Designing a minibinder against a DUF1488 domain-containing protein

The surface that the binder covers is largely helical, with exposed aromatic rings among charged side chains. It belongs to a DUF1488 domain-containing protein from Pseudomonadota, and the sequence shown may be one domain of that protein.

Target sequence: MMAGTKLLLETLRLADGGRVVCEVSAPDGSRAVSVIEASFFEEFIGGPKAEMTPQRQSRIVRENMGYLESEAERLWRQGARELVIR

Starting design, a 65-residue minibinder: SEIERRAEYMIRFIRHLLETGKLDEEGSRAARILLDKLERIARGEPPPPDLEELKRAYREAAARS

In silico complex, binder last:
């Protein structure tokens, strides 16, 4: 529970271009920024664009935390410190 | 290329779902069919004409899981 990369959902916010920004706690205890690009929501989840509301994006992030944390950790271990998840 | 890179992202997502047991049998079958096509795209093959239909079938099956 304390050893991996964790999404800090209280920091979740919308950004331009349909992106979602959320801070993560990295394995070394430091904070990094994850940017979840619009393509994640559009390609993987899909559905009517009118229904891609901020509330739905937040729900999608919570429902897919395991995947997003795994991707953030992979990027962090590769040396990235701005963790762009597409 | 951009299309190859986007395929690689979806490949990792679908593999994650398959490995973590998030999909029922129907969802897993649809996911594996789509995964095969995405892996070909990632290797440089042109997207098949049925790609969007396969994506829809996968999303519908996954939603029922």
């Amino acid at each position: 529970m304390m050893a991996g990369t964790k999404l800090l959902l209280e920091t979740l916010r919308l950004a331009d271009g349909g992106r979602v920004v959320c801070e993560v706690s990295a394995p070394d205890g430091s904070r990094a920024v994850s940017v979840i690009e619009a393509s994640f929501f559009e390609e993987f989840i899909g559905g009517p664009k009118a229904e891609m509301t901020p509330q739905r994006q937040s729900r999608i992030v919570r429902e897919n935390m395991g995947y997003l944390e795994s991707e953030a950790e992979r990027l962090w271990r590769q040396g990235a410190r701005e963790l762009v998840i597409r | 290329s951009e299309i190859e890179r986007r395929a690689e992202y979806m490949i990792r997502f679908i593999r994650h779902l398959l490995e973590t047991g998030k999909l029922d049998e129907e969802g897993s079958r649809a996911a594996r069919i789509l995964l095969d096509k995405l892996e070909r795209i990632a290797r440089g093959e042109p997207p098949p004409p049925d790609l969007e239909e396969l994506k829809r079938a996968y999303r519908e099956a996954a939603a029922r899981s």

All structures and binding outcomes here are computed estimates, and none has been measured. Each trial mutates the parent, meaning the best binder so far, and is judged against it.

1. What does Met10→Phe do in the binder's first helix? Prediction: it greatly destabilizes the complex. Met10 rests against the target's Phe44, and with phenylalanine the binder has no reliable placement. A rigid ring may fit these particular surroundings less easily than flexible methionine.

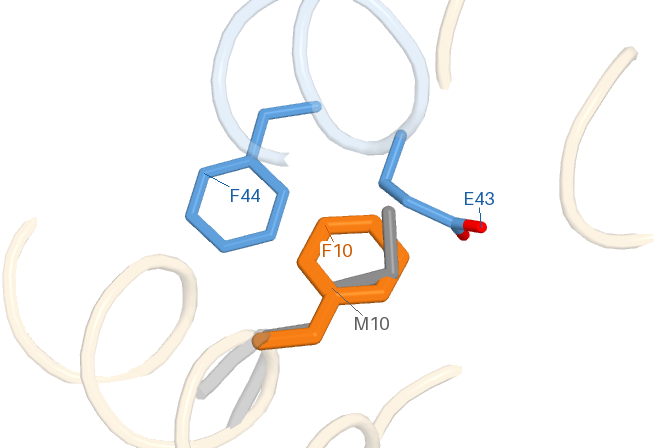
Met10→Phe overlaid on the parent's pose near Glu43 and Phe44, with the old side chain gray, the new one orange and target residues blue. Only one of the repeated predictions is pictured each time, with dashes for its possible hydrogen bonds; a bond that most other predictions lack is treated as absent in the text.

2. What about Met10→Phe/Arg59→Gln, which also reaches into the third helix? Prediction: binding is severely impaired. In the parent, Arg59 hydrogen-bonds to the backbone of the target's Glu43; the variant's position is uncertain. Since Phe10 alone is already damaging, the effect of Gln59 cannot be separated out.

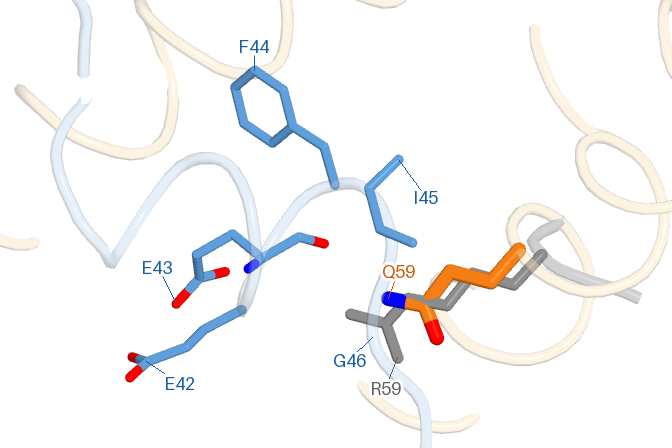
Arg59→Gln overlaid on the parent's pose, beside target residues Glu42 through Gly46.

3. How does Lys55→Val fare in the third helix? Prediction: it impairs binding. Lys55 forms a salt bridge with the target's Glu43, which short, uncharged valine cannot supply. That loss may be why no dependable binding arrangement emerges.

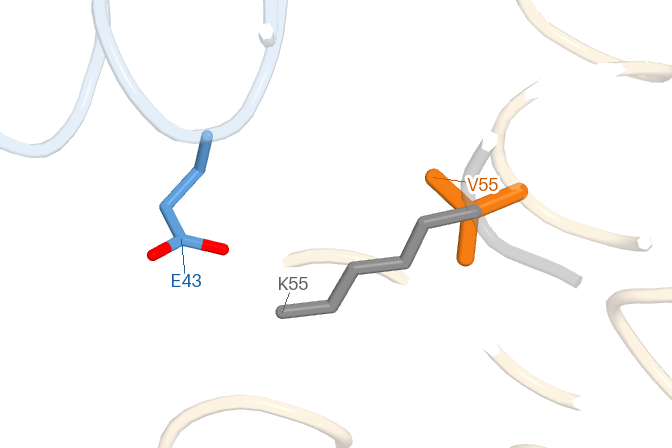
Lys55→Val with the target's Glu43.

4. What follows from reversing a first-helix charge with Arg12→Glu? Prediction: the complex is strongly destabilized, with no settled geometry. Arg12 lies against the target's Glu71 and Arg74, forming a salt bridge with the former despite the latter's like charge. Glutamate might complement Arg74, but it would give up the bridge and probably repel Glu71.

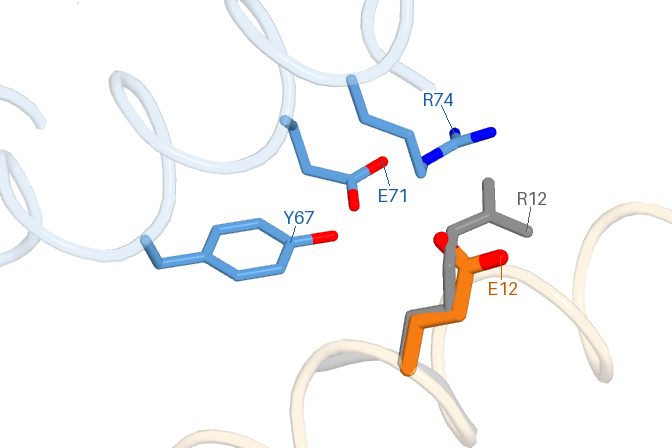
Arg12→Glu overlaid on the parent's pose near the target's Tyr67, Glu71 and Arg74.

5. And Arg12→Lys, which keeps the charge? Prediction: binding is greatly impaired, and the placement is again unreliable. Lysine could in principle pair with the target's Glu71, so charge alone seems insufficient. Arginine's reach and flat, hydrogen-bonding guanidinium group may matter too.

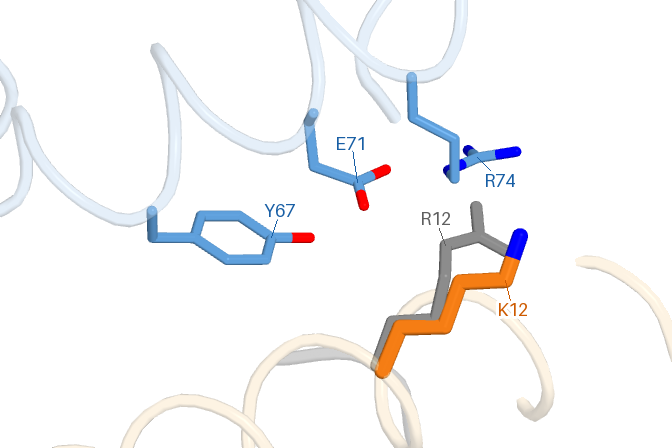
Arg12→Lys on the parent's pose, with the target's Tyr67, Glu71 and Arg74.

6. How does the first helix respond to Arg6→Pro/Met10→Asp? Prediction: the pair sharply destabilizes the complex. The parent's Arg6 forms a salt bridge with the target's Glu43, and Met10 touches its Phe44; the variant cannot be placed with confidence. Proline can disrupt a helix, and aspartate puts negative charge at a nonpolar contact, so either could be responsible.

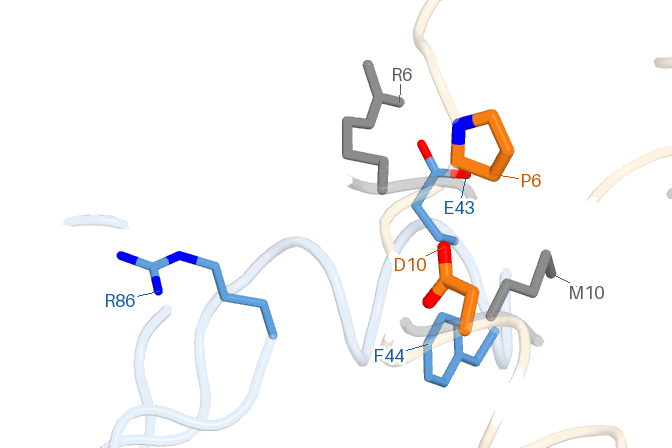
Arg6→Pro/Met10→Asp overlaid on the parent's pose near the target's Glu43, Phe44 and Arg86.

7. What happens with Arg12→Ala? Prediction: binding is heavily impaired, and the docking is uncertain. A methyl group would avoid any repulsion from the target's Arg74, but it offers no salt bridge to Glu71 and little packing. Those contacts apparently outweigh the cost of neighboring positive charges.

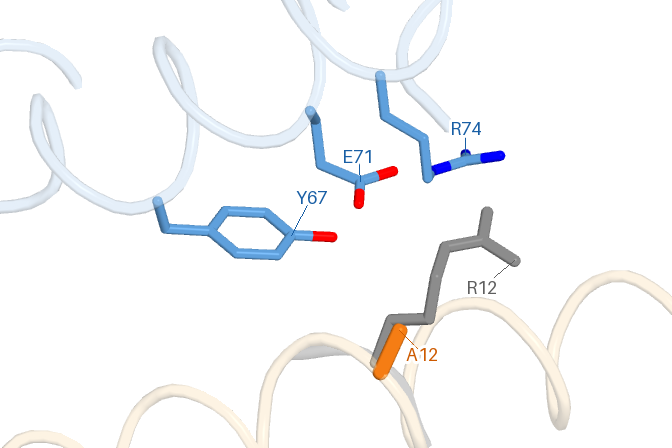
Arg12→Ala on the parent's pose, facing the target's Tyr67, Glu71 and Arg74.

8. What is the effect of Phe13→His in the first helix? Prediction: it destabilizes the complex. Like phenylalanine, histidine contacts the target's Phe40, Phe44 and Tyr67. It adds a hydrogen bond to the target's Asn64, and the binder's Arg59 now touches Phe44. These gains seemingly fail to offset having a smaller, more polar ring in an aromatic cluster.

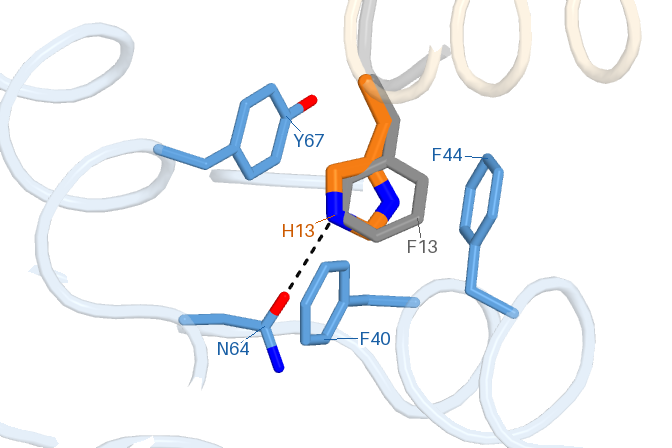
Phe13→His among the target's Phe40, Phe44, Asn64 and Tyr67.

9. Where does Arg6→Gly lead? Prediction: binding is badly impaired, with no trustworthy placement. Glycine cannot form Arg6's salt bridge to the target's Glu43, and it also tends to loosen helices. Either effect could contribute.

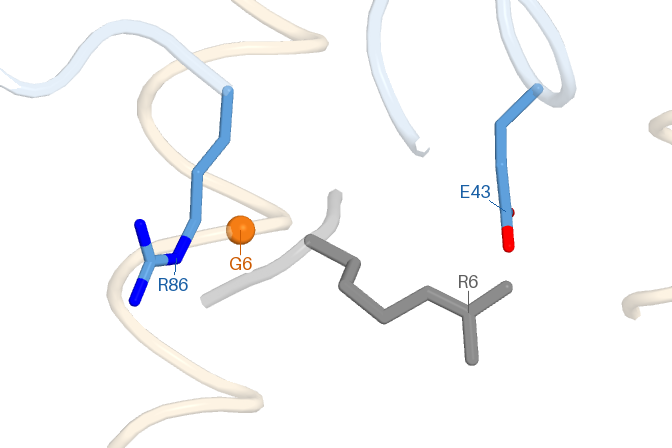
Arg6→Gly with the target's Glu43 and Arg86.

10. What comes of Arg12→Gln/Phe13→Leu? Prediction: the complex is greatly destabilized and its geometry unresolved. The pair removes both the charge that pairs with the target's Glu71 and the ring that meets its Phe40, Phe44 and Tyr67. This trial alone cannot apportion the damage.

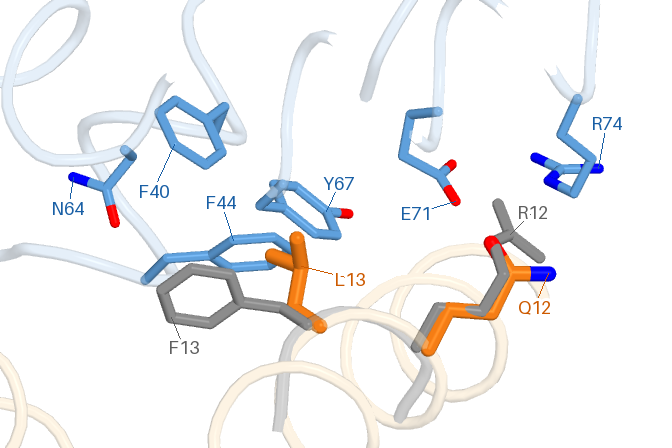
Arg12→Gln/Phe13→Leu overlaid on the parent's pose near the target's Phe40, Phe44, Tyr67, Glu71 and Arg74.

11. What does Arg12→Gln do by itself? Prediction: it severely impairs binding, again leaving the placement in doubt. Glutamine can hydrogen-bond but cannot form a salt bridge with the target's Glu71. Together with glutamate, lysine and alanine, it suggests that this position needs both arginine's charge and its shape.

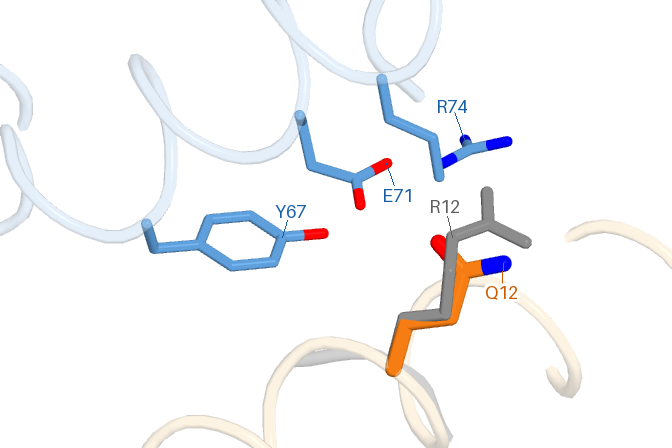
Arg12→Gln on the parent's pose, beside the target's Tyr67, Glu71 and Arg74.

12. How does Tyr9→Trp fare in the first helix? Prediction: the complex is destabilized. Both rings lie against the target's Arg86, so the larger one gains no new partner. The contacts do not explain the decline.

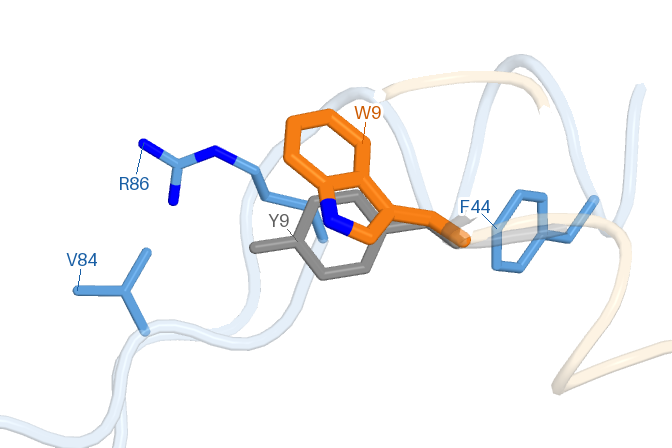
Tyr9→Trp near the target's Phe44, Val84 and Arg86.

13. What about Tyr9→Arg/Met10→Phe? Prediction: the pair greatly stabilizes the complex, and this variant becomes the parent. Arg9 keeps the contact with the target's Arg86, and Phe10 the one with its Phe44. Elsewhere, the binder's Phe13, His16 and Arg59 gain packing against the target's Ile45, Gly66 and Glu43, respectively, suggesting a snugger overall fit. Comparison with trial 1 shows that Arg9 changes how Phe10 fares, though its own contact does not reveal why. Arg9 is untested alone, so the gain belongs to the combination.

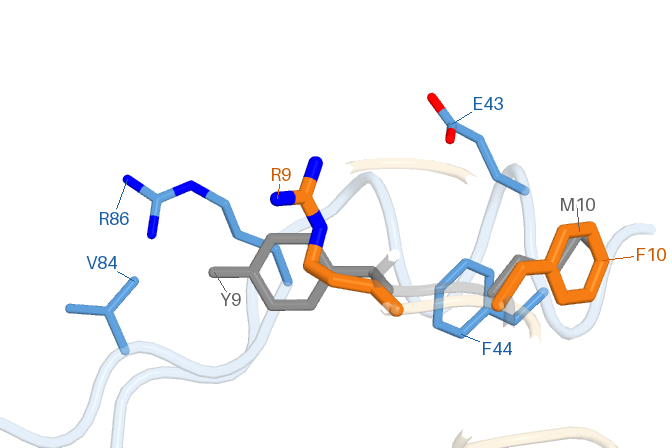
Tyr9→Arg/Met10→Phe with the target's Glu43, Phe44, Val84 and Arg86.

14. What does His16→Tyr do farther along the first helix? Prediction: it improves binding, and Tyr16 is carried forward. Both residues lie against the target's Gly66 and Tyr67 and hydrogen-bond to the Tyr67 backbone. The binder's Lys22 loses a hydrogen bond to the backbone of the target's Glu63. No new contact accounts for the gain, though the larger ring may better cover the surface that glycine leaves open.

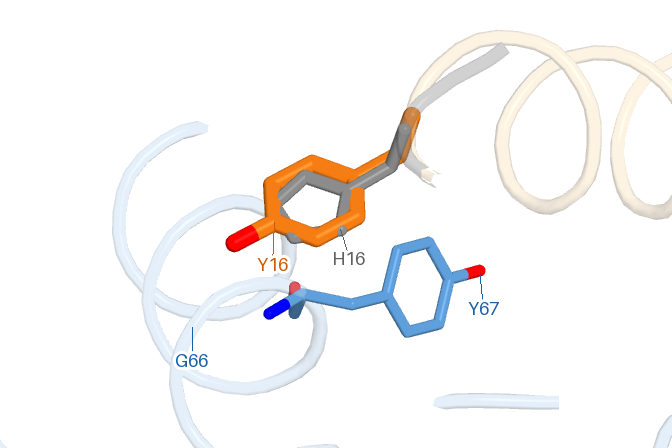
His16→Tyr beside the target's Gly66 and Tyr67.

15. How does this parent respond to Phe13→Leu? Prediction: the complex is strongly destabilized, with no dependable docking. Here Phe13 touches the target's Phe40, Phe44, Ile45 and Tyr67. Leucine is nonpolar but has no ring, while histidine in trial 8 is aromatic but polar, so the site appears to want both properties.

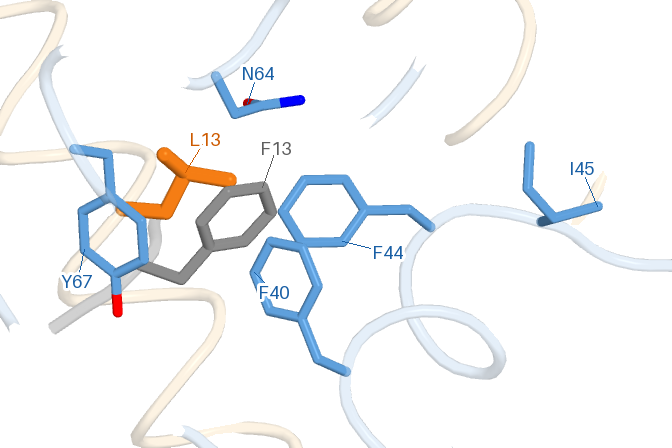
Phe13→Leu among the target's Phe40, Phe44, Ile45, Asn64 and Tyr67.

16. What follows from Phe10→Val? Prediction: binding is greatly impaired. Valine still touches the target's Phe44, but the binder's Arg12 no longer packs against the target's Glu71, and Arg59 loses both its packing and its backbone hydrogen bond with the target's Glu43. A small, branched side chain may support the interface poorly, with effects well beyond its own position.

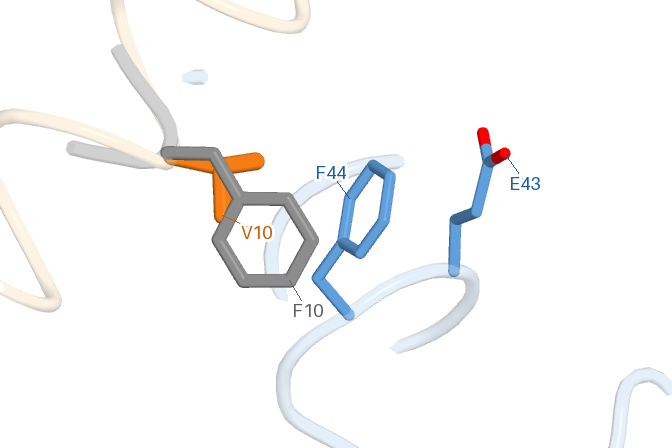
Phe10→Val with the target's Glu43 and Phe44.

17. And what follows from Phe10→Trp? Prediction: the complex is stabilized, and Trp10 is kept. Tryptophan retains the contact with the target's Phe44 and adds packing and a hydrogen bond with its Glu43, which also gains salt bridges to the binder's Lys55 and Arg59. Phe13 loses contact with the target's Ile45, and Arg59 its packing on Glu43. The indole probably suits this spot because it offers both a broad nonpolar face and a hydrogen-bond donor.

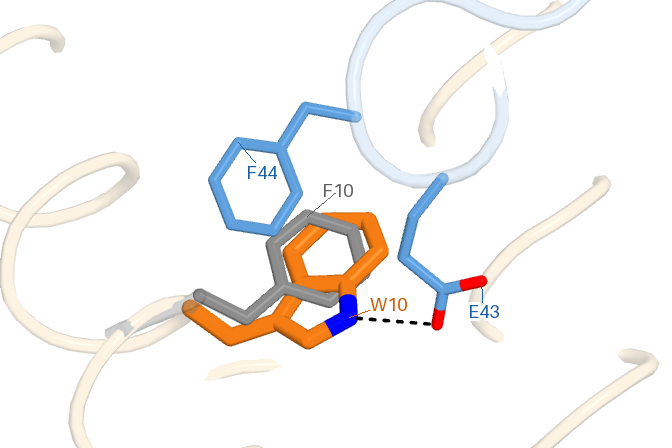
Phe10→Trp with the target's Glu43 and Phe44.

The best design overall carries Tyr9→Arg/Met10→Trp/His16→Tyr relative to the start. It is predicted to bind far better than the starting design, and its interface is modelled with confidence.

Final sequence: SEIERRAERWIRFIRYLLETGKLDEEGSRAARILLDKLERIARGEPPPPDLEELKRAYREAAARS

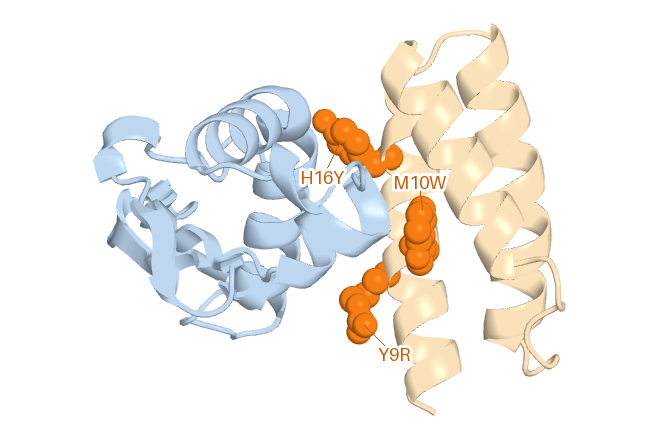
The whole final complex, with the target pale blue, the binder pale orange and side chains that differ from the start as orange spheres.

For this target, the predictions favor a first helix that presents aromatic side chains at positions 10, 13 and 16. Phe13 meets the target's Phe40, Phe44 and Tyr67, while Tyr16 covers its Gly66, Tyr67 and Ser70. Trp10 spans the target's Glu43 and Phe44, but a ring here is favored only in designs that also have Arg9, which lies against the target's Arg86.

Around those rings, the predictions favor positive side chains facing the target's glutamates: arginine specifically at 12 for Glu71, and Lys55 and Arg59 from the third helix for Glu43, although position 59 is never tested alone. They argue against replacing Arg12 or Phe13, against valine at 10 or 55, and, in the starting design, against glycine at 6, tryptophan at 9, or phenylalanine at 10 while Tyr9 remains.